Student: The target is a DUF2316 family protein from Gleimia hominis, or possibly one domain of it: MSINAKQCDATAHELQNLCNKLTVSPAWIATKLGYANEQYLHEVLAIAPSVNPAEVWRVRDFLCAVAAKEGVRVPAFSVLKSSMRSTAKMWFGNWEVPAVD

The starting binder is a nanobody: EVQLVESGGGLVQPGGSLRLSCAASGRTSSLFGMAWFRQAPGQEREFVAGIAWFFSYKLYADSVRGRFTNSRDNSKNTLYLQMNSLRAEDTAVYYCAAVGEDSDSTELTEDAFKYWGQGTLVTVSS

Co-folded model of the target and the binder:
């Protein structure tokens, strides 16, 4: 629904800000997620139209797992709330978050 | 509370087209998405098509992919189903459904959806 361009912008900023607070590099993140390059990671963080919503959720959950290991505070996501995860998996398909080594 | 009202059902010949509408009202800001289900006599309600709200992500059952198109009016909480190339097996009561937070279901089935309309009958007959 395009009535939420503000929500899309806010969510992309929330994801990017979390990514920026972590000590791990974007290259490392992309590798752990199995992405071919950092460019695809940036497209997912920006919620590009071509990206499957399951990947947006997958990146969100992975960044949260890394944040927990680093002791970094996770933001209160305005759209990608934990209470929506089960419904998201129903609509977009299940996703698996790689282990944080 | 969310209220859903379907319209647009009727009698149509095989190969014909119909457009269904579903108007949503009430506390619609908490919805994750909306969907169309259908129920033929003696069958369970089955998922037909849906749209996830934030991502505008569209889903279709295999039996209707390529023939049906769901869409919504961005200025209203209205979901549409454009049904083309209709077949006798598309005859059913079509229901609009909606879901919010905390669904326990892992599948797009009847029990996953919290809000339902009253249904609109589509009959495909020569």
């Amino acid at each position: 629904m395009s009535i939420n361009a503000k929500q899309c912008d806010a969510t992309a900023h929330e994801l990017q800000n979390l990514c920026n607070k972590l000590t791990v590099s974007p290259a490392w993140i992309a590798t752990k997620l199995g992405y071919a390059n950092e460019q695809y990671l940036h497209e997912v963080l920006a919620i590009a139209p071509s990206v499957n919503p399951a990947e947006v959720w997958r990146v969100r959950d992975f960044l949260c797992a890394v944040a927990a290991k680093e002791g970094v505070r996770v933001p209160a996501f305005s759209v990608l709330k934990s209470s929506m995860r089960s419904t998201a998996k129903m609509w977009f398909g299940n996703w698996e978050v790689p282990a944080v080594d | 509370e969310v209220q859903l009202v379907e319209s647009g059902g009727g009698l149509v010949q095989p190969g014909g087209s119909l457009r269904l509408s579903c108007a949503a009202s009430g506390r619609t800001s908490s919805l994750f998405g909306m969907a169309w289900f259908r129920q033929a006599p003696g069958q369970e309600r089955e998922f037909v098509a849906g749209i996830a709200w934030f991502f505008s992500y569209k889903l279709y059952a295999d039996s209707v992919r390529g023939r049906f198109t769901n869409s919504r009016d961005n200025s209203k909480n209205t979901l549409y189903l454009q049904m083309n190339s209709l077949r006798a097996e598309d005859t059913a009561v079509y229901y609009c459904a909606a879901v919010g937070e905390d669904s326990d279901s892992t599948e797009l089935t009847e029990d996953a959806f919290k809000y339902w309309g009253q249904g609109t009958l589509v009959t495909v007959s020569s």

With each chain numbered sequentially, rather than by an antibody scheme, where do they meet?

Tutor: The site is mostly helical. On the target, Ser83, Met84, Thr87, Met90, Trp91 and Phe92 face the nanobody's CDR loops, while Gln7, Cys8, Ile47, Pro53, Val56 and Val79 meet aromatic residues of CDR2. Every structure and binding effect here is a model's prediction, not a measurement. Each design is compared with the parent, the best design up to that point.

Student: What happens with glycine in place of Ala112? That CDR3 alanine rests against the target's Met90.

Tutor: The substitution is expected to help, and it enters the parent. Glycine hardly reaches Met90, but the binder's Ser103 and Phe113 now pack there, and its Asp102 gains a backbone hydrogen bond to the target's Thr87. Removing the methyl group may let the loop settle closer.

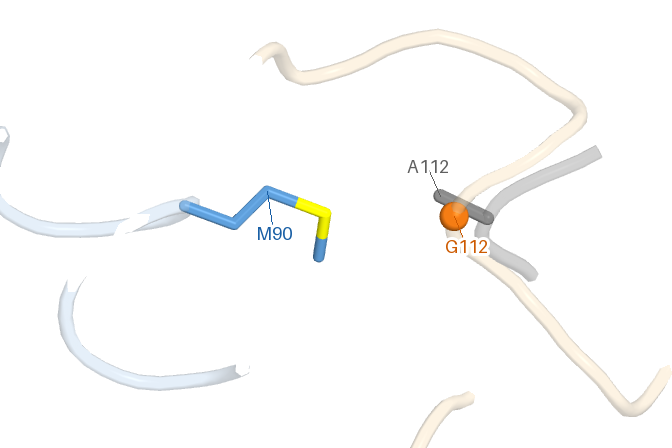
Glycine in place of Ala112 near Met90, with the old side chain gray, the new one orange and target residues blue. Dashes in these pictures mark polar contacts in a single prediction; the discussion ignores those that don't recur across predictions.

Student: And proline in place of Leu108, a CDR3 residue lying against the target's Met90 and Trp91?

Tutor: It scores far below the parent. Proline only grazes Met90 and no longer packs on Trp91. Its short ring probably cannot cover the nonpolar surface that leucine does, and it also restricts the backbone.

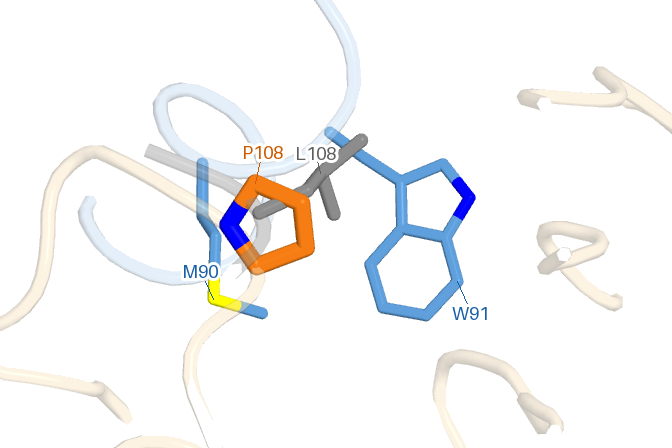
Proline in place of Leu108, with the target's Met90 and Trp91.

Student: Val99, also in CDR3, packs against the target's Thr87 and Trp91. What about serine in place of Val99?

Tutor: That is predicted to improve binding, so serine is carried forward. It trades valine's packing for a hydrogen bond to Trp91. Nearby, the backbone hydrogen bond to Thr87 shifts from the binder's Gly100 to Glu101, which lets go of the target's Ser83. A less bulky side chain may fit this spot more easily.

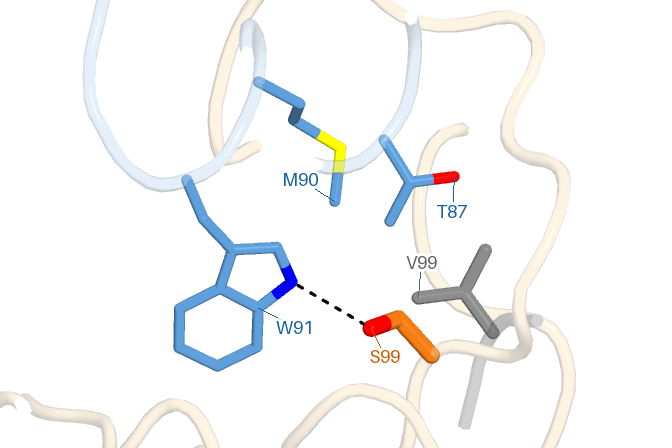
Serine in place of Val99, with the target's Thr87, Met90 and Trp91.

Student: Leu108 still covers the target's Met90 and Trp91. How does threonine in place of Leu108 fare?

Tutor: It is expected to hurt. Threonine keeps only a faint touch on Met90, and the binder's Ser103 also stops packing on that methionine. A short, polar side chain seems a poor cover for these hydrophobic residues.

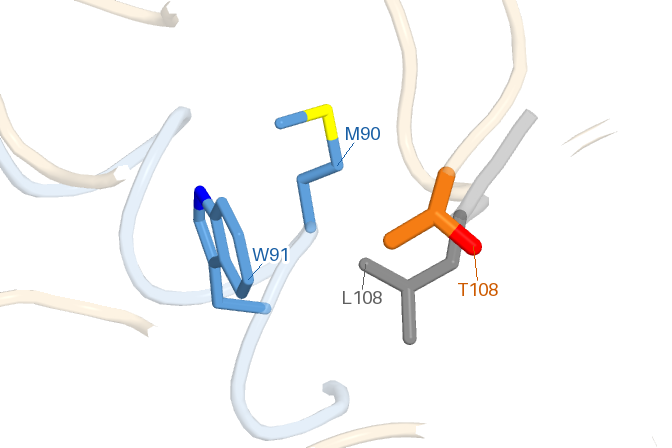
Threonine in place of Leu108, beside the target's Met90 and Trp91.

Student: In CDR2, Gly50 just brushes the target's Trp91. What does leucine in place of Gly50 do?

Tutor: It is predicted to weaken binding sharply. Leucine does pack on Trp91, but the binder's Leu59 loses its own contact with that ring, and its Ser103 comes off the target's Met90. The added bulk likely takes up room the tryptophan needs.

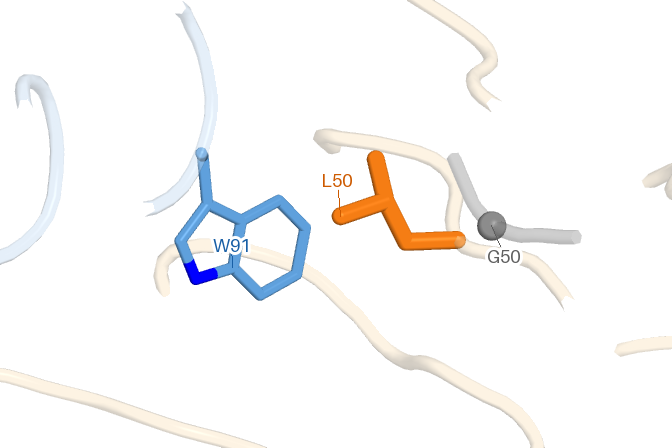
Leucine in place of Gly50, with the target's Trp91.

Student: Its neighbor Ile51 also makes only marginal contact with the target's Trp91. What about glycine in place of Ile51?

Tutor: This design scores below the parent. The contact stays marginal, while CDR3 rearranges some contacts and the binder's Ser103 leaves the target's Met90. These shifts don't clearly explain the result. Perhaps isoleucine supports the fold at the base of CDR2.

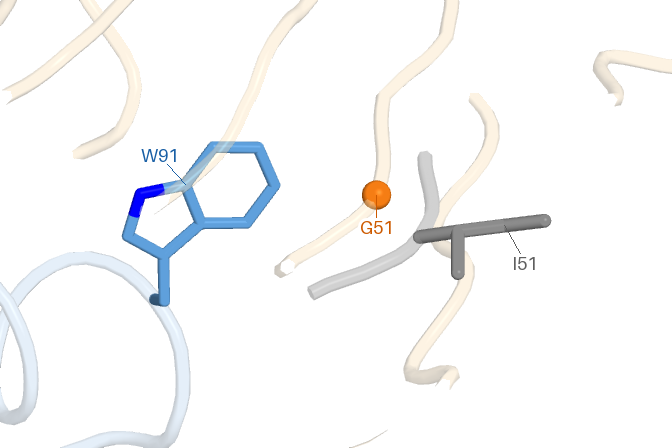
Glycine in place of Ile51, with the target's Trp91.

Student: Ala52, in CDR2, sits against the target's Trp91 and Phe92. Suppose we have phenylalanine in place of Ala52?

Tutor: That is predicted to be strongly deleterious. The new ring touches both residues and reaches the target's Met84 too, but the binder's Phe32, in CDR1, loses its packing on the target's Thr87, Ala88 and Trp91. One aromatic ring appears to crowd out another that is already well placed.

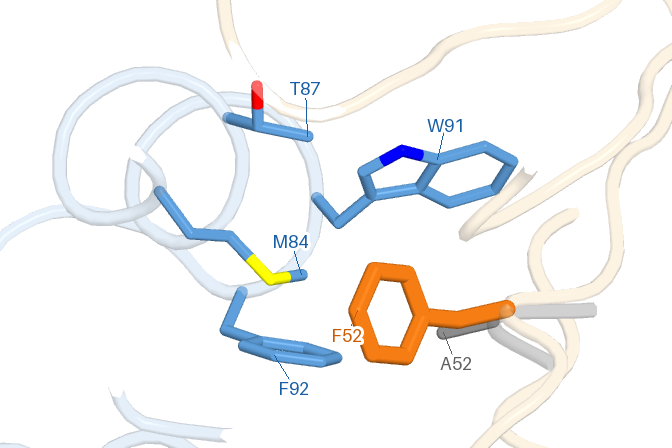
Phenylalanine in place of Ala52, among the target's Met84, Thr87, Trp91 and Phe92.

Student: And phenylalanine in place of Ala35, a CDR1 residue at the edge of contact with the target's Trp91?

Tutor: It scores far below the parent. The binder has no reliable predicted position on the target, so there are no contacts to interpret. A large ring might obstruct the space for Trp91 or disturb the nanobody's own packing.

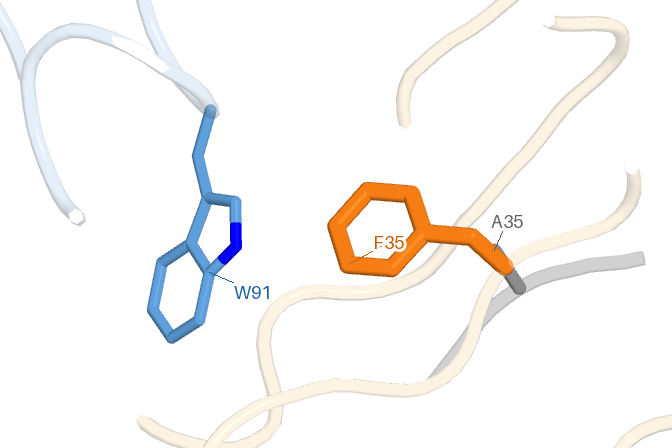
Phenylalanine in place of Ala35, with the target's Trp91.

Student: The parent now carries Ser99, with Leu108 still on the target's Met90 and Trp91. What does proline in place of Leu108 do in this background?

Tutor: It is predicted to impair binding again, though less severely. Proline packs on Met90 this time but still misses Trp91, and the binder's Phe54 shifts away from the target's Gln7 and Cys8. Both replacements at 108 suggest that leucine's nonpolar reach matters.

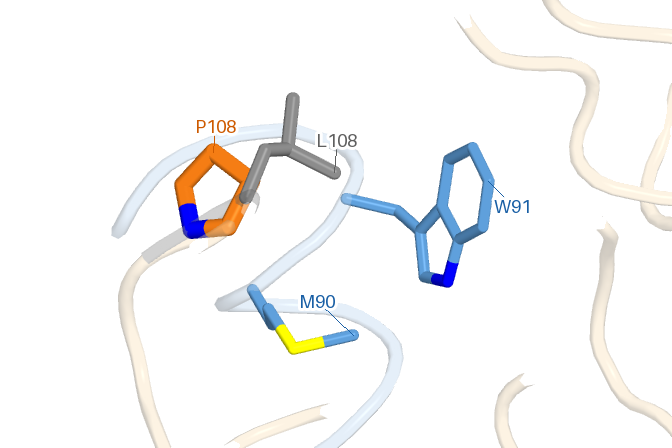
Proline in place of Leu108, next to the target's Met90 and Trp91.

Student: The binder's Ser99 hydrogen-bonds to the target's Trp91. What about tyrosine in place of Ser99?

Tutor: It is expected to hurt badly, and the complex can no longer be modelled with confidence. Tyrosine also has a hydroxyl, but on a large ring that probably cannot fit where valine and serine do.

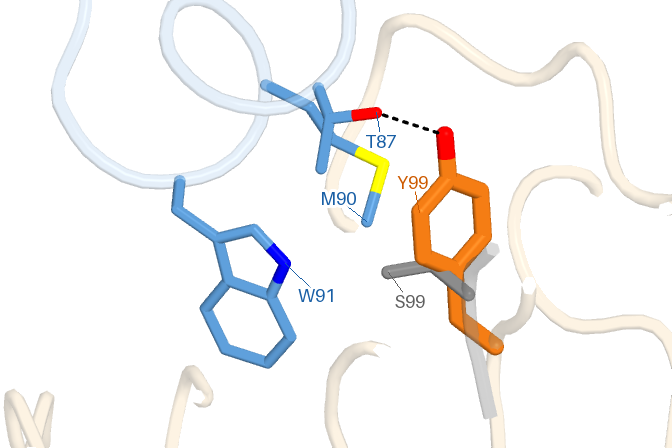
Tyrosine in place of Ser99, with the target's Thr87, Met90 and Trp91.

Student: Leu59, in CDR2, leans on the target's Trp91. How does isoleucine in place of Leu59 compare?

Tutor: It is predicted to be neutral, and the parent keeps leucine. Isoleucine packs on Trp91 too, so similar size and hydrophobicity seem sufficient, whichever way the chain branches.

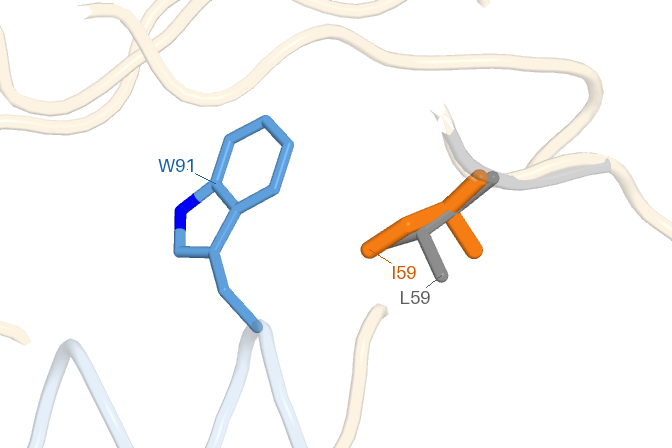
Isoleucine in place of Leu59, with the target's Trp91.

Student: Phe55, in CDR2, contacts the target's Ile47, Pro53, Val56, Trp57, Leu80 and Phe92. What happens with leucine in place of Phe55?

Tutor: The design scores about level with the parent, which stays unchanged. Leucine retains only Ile47 and Pro53. However, the binder's Phe54 leaves the target's Gln7 and Cys8 and moves onto Pro53, Val56 and Leu80, which may compensate by keeping that hydrophobic patch covered.

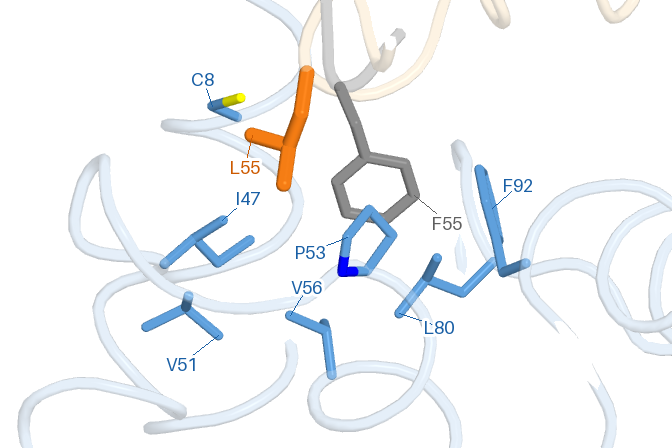
Leucine in place of Phe55, with target residues including Ile47, Pro53, Val56, Leu80 and Phe92.

Student: In CDR3, Ser103 makes backbone hydrogen bonds to the target's Ser86 and Thr87, and packs on Thr87 and Met90. What about proline in place of Ser103?

Tutor: That is predicted to weaken binding. Proline packs against all three residues, but the hydrogen bonds from this position disappear. It lacks a backbone NH and limits how the loop can bend, either of which could explain the loss.

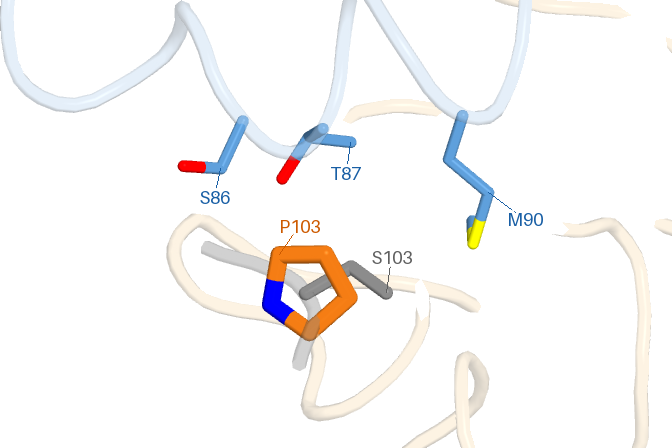
Proline in place of Ser103, with the target's Ser86, Thr87 and Met90.

Student: Returning to the alanine against the target's Trp91 and Phe92, what does glutamate in place of Ala52 do?

Tutor: It is predicted to be beneficial, and this design becomes the parent. Glutamate packs on the same rings without forming a salt bridge, while the binder's Phe55 loses the target's Leu80. The contacts don't explain the gain. Possibly its flexible methylene groups lie along the rings without the crowding that phenylalanine seems to cause.

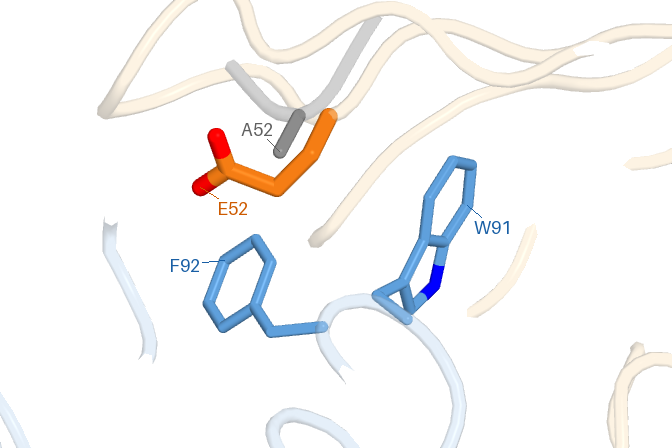
Glutamate in place of Ala52, with the target's Trp91 and Phe92.

Student: And glutamate in place of Gly50, where the binder only skims the target's Trp91?

Tutor: It is expected to hurt greatly, and no dependable bound arrangement emerges. Since leucine also scores poorly here, lack of space is the likely common cause. Burying a charge could add to the cost.

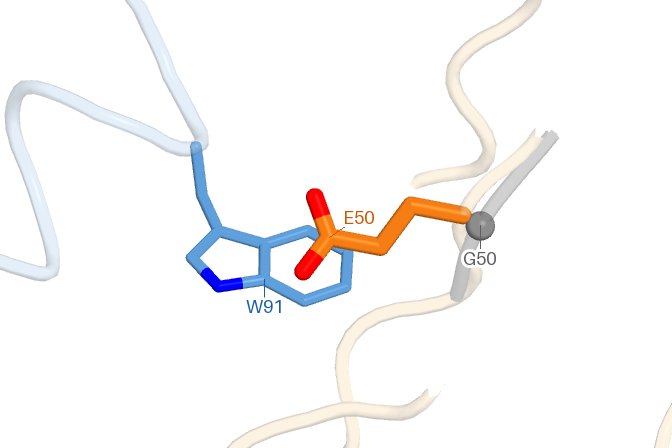
Glutamate in place of Gly50, overlaid on the parent's pose, with the target's Trp91.

Student: Ser56, in CDR2, lightly touches the target's Asn4. What about glutamate in place of Ser56?

Tutor: It is predicted to be neutral, so serine stays. Glutamate finds no consistent partner on the target, although the binder's Phe55 regains the target's Leu80. The position probably faces mostly solvent, where a charge costs little.

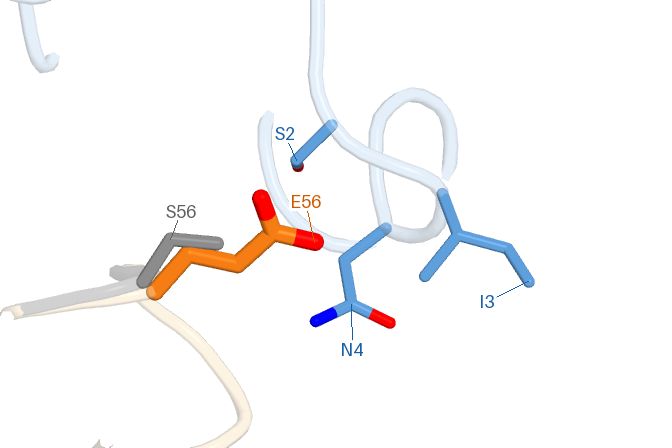
Glutamate in place of Ser56, with the target's Ser2, Ile3 and Asn4.

Student: The binder's Ser99 still has its hydrogen bond to the target's Trp91. How does proline in place of Ser99 fare?

Tutor: It is predicted to strengthen binding and joins the parent. Proline gives up that bond and packs on the target's Thr87 and Trp91. The binder's Asp102 and Ser103 gain backbone hydrogen bonds to the target's Ser83 and Ser86, respectively, and its Phe54 reaches the target's Thr11. Serine's hydroxyl thus looks dispensable, and a compact ring may both fit the space and steady CDR3.

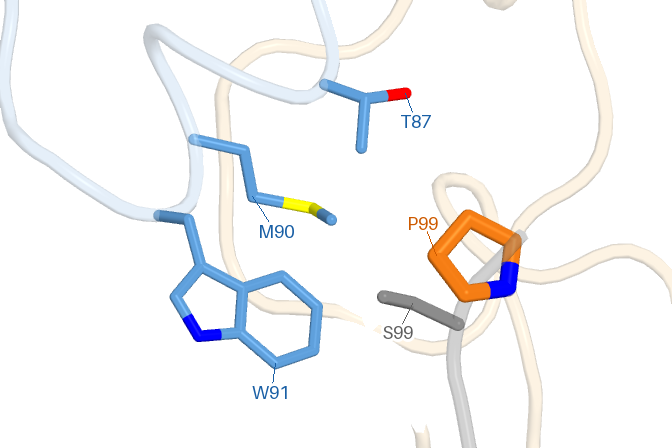
Proline in place of Ser99, beside the target's Thr87, Met90 and Trp91.

Student: Phe54, in CDR2, spans the target's Gln7, Cys8, Thr11, Ile47 and Val79. What about isoleucine in place of Phe54?

Tutor: It is predicted to impair binding severely. Isoleucine holds on to only Gln7 and Val79. Hydrophobicity alone seems insufficient here, as the broad ring bridges residues that a shorter, branched side chain cannot.

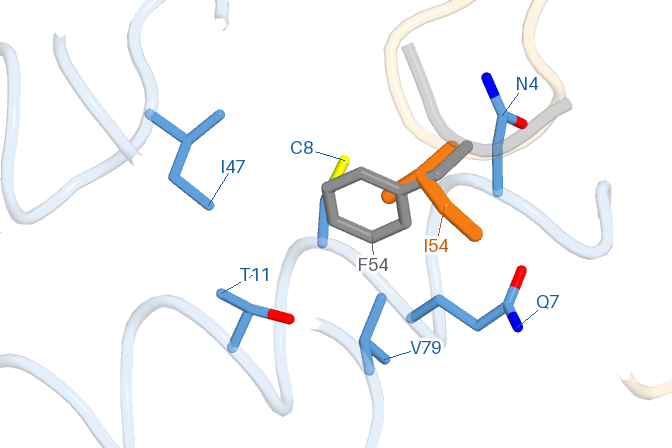
Isoleucine in place of Phe54, with the target's Asn4, Gln7, Cys8, Thr11, Ile47 and Val79.

Student: Which design is best overall?

Tutor: The one with glutamate in place of Ala52, proline in place of Val99 and glycine in place of Ala112. It scores far above the starting nanobody, and its interface is predicted with confidence. Its sequence is: EVQLVESGGGLVQPGGSLRLSCAASGRTSSLFGMAWFRQAPGQEREFVAGIEWFFSYKLYADSVRGRFTNSRDNSKNTLYLQMNSLRAEDTAVYYCAAPGEDSDSTELTEDGFKYWGQGTLVTVSS

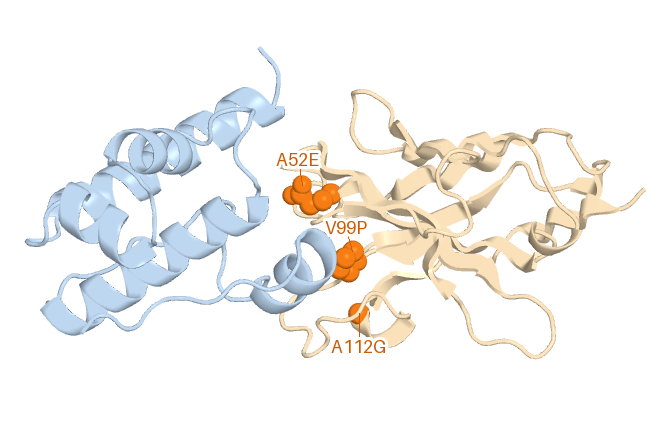
The final complex, with the target pale blue, the binder pale orange and side chains that differ from the start as orange spheres.

Student: So what does this target want from a binder?

Tutor: The predictions favor a close, uncrowded fit around the target's Met90, Trp91 and Phe92. The binder's Phe32, Tyr57, Leu59, Leu108 and Phe113 supply aromatic and aliphatic packing there. Isoleucine serves equally well at 59, while leucine is preferred at 108. Position 52 favors glutamate, 99 a compact residue, proline above all, and 112 glycine.

On the neighboring patch around the target's Ile47, they favor phenylalanine at binder position 54, while 55 accepts phenylalanine or leucine. They also favor a CDR3 whose backbone, at 102 and 103, can hydrogen-bond to the target's Ser83 and Ser86.

They disfavor large rings at binder positions 35, 52 and 99, leucine or glutamate at 50, glycine at 51, proline at 103 or 108, and threonine at 108. Around the target's Trp91, an added contact is not expected to help if it displaces the packing already there.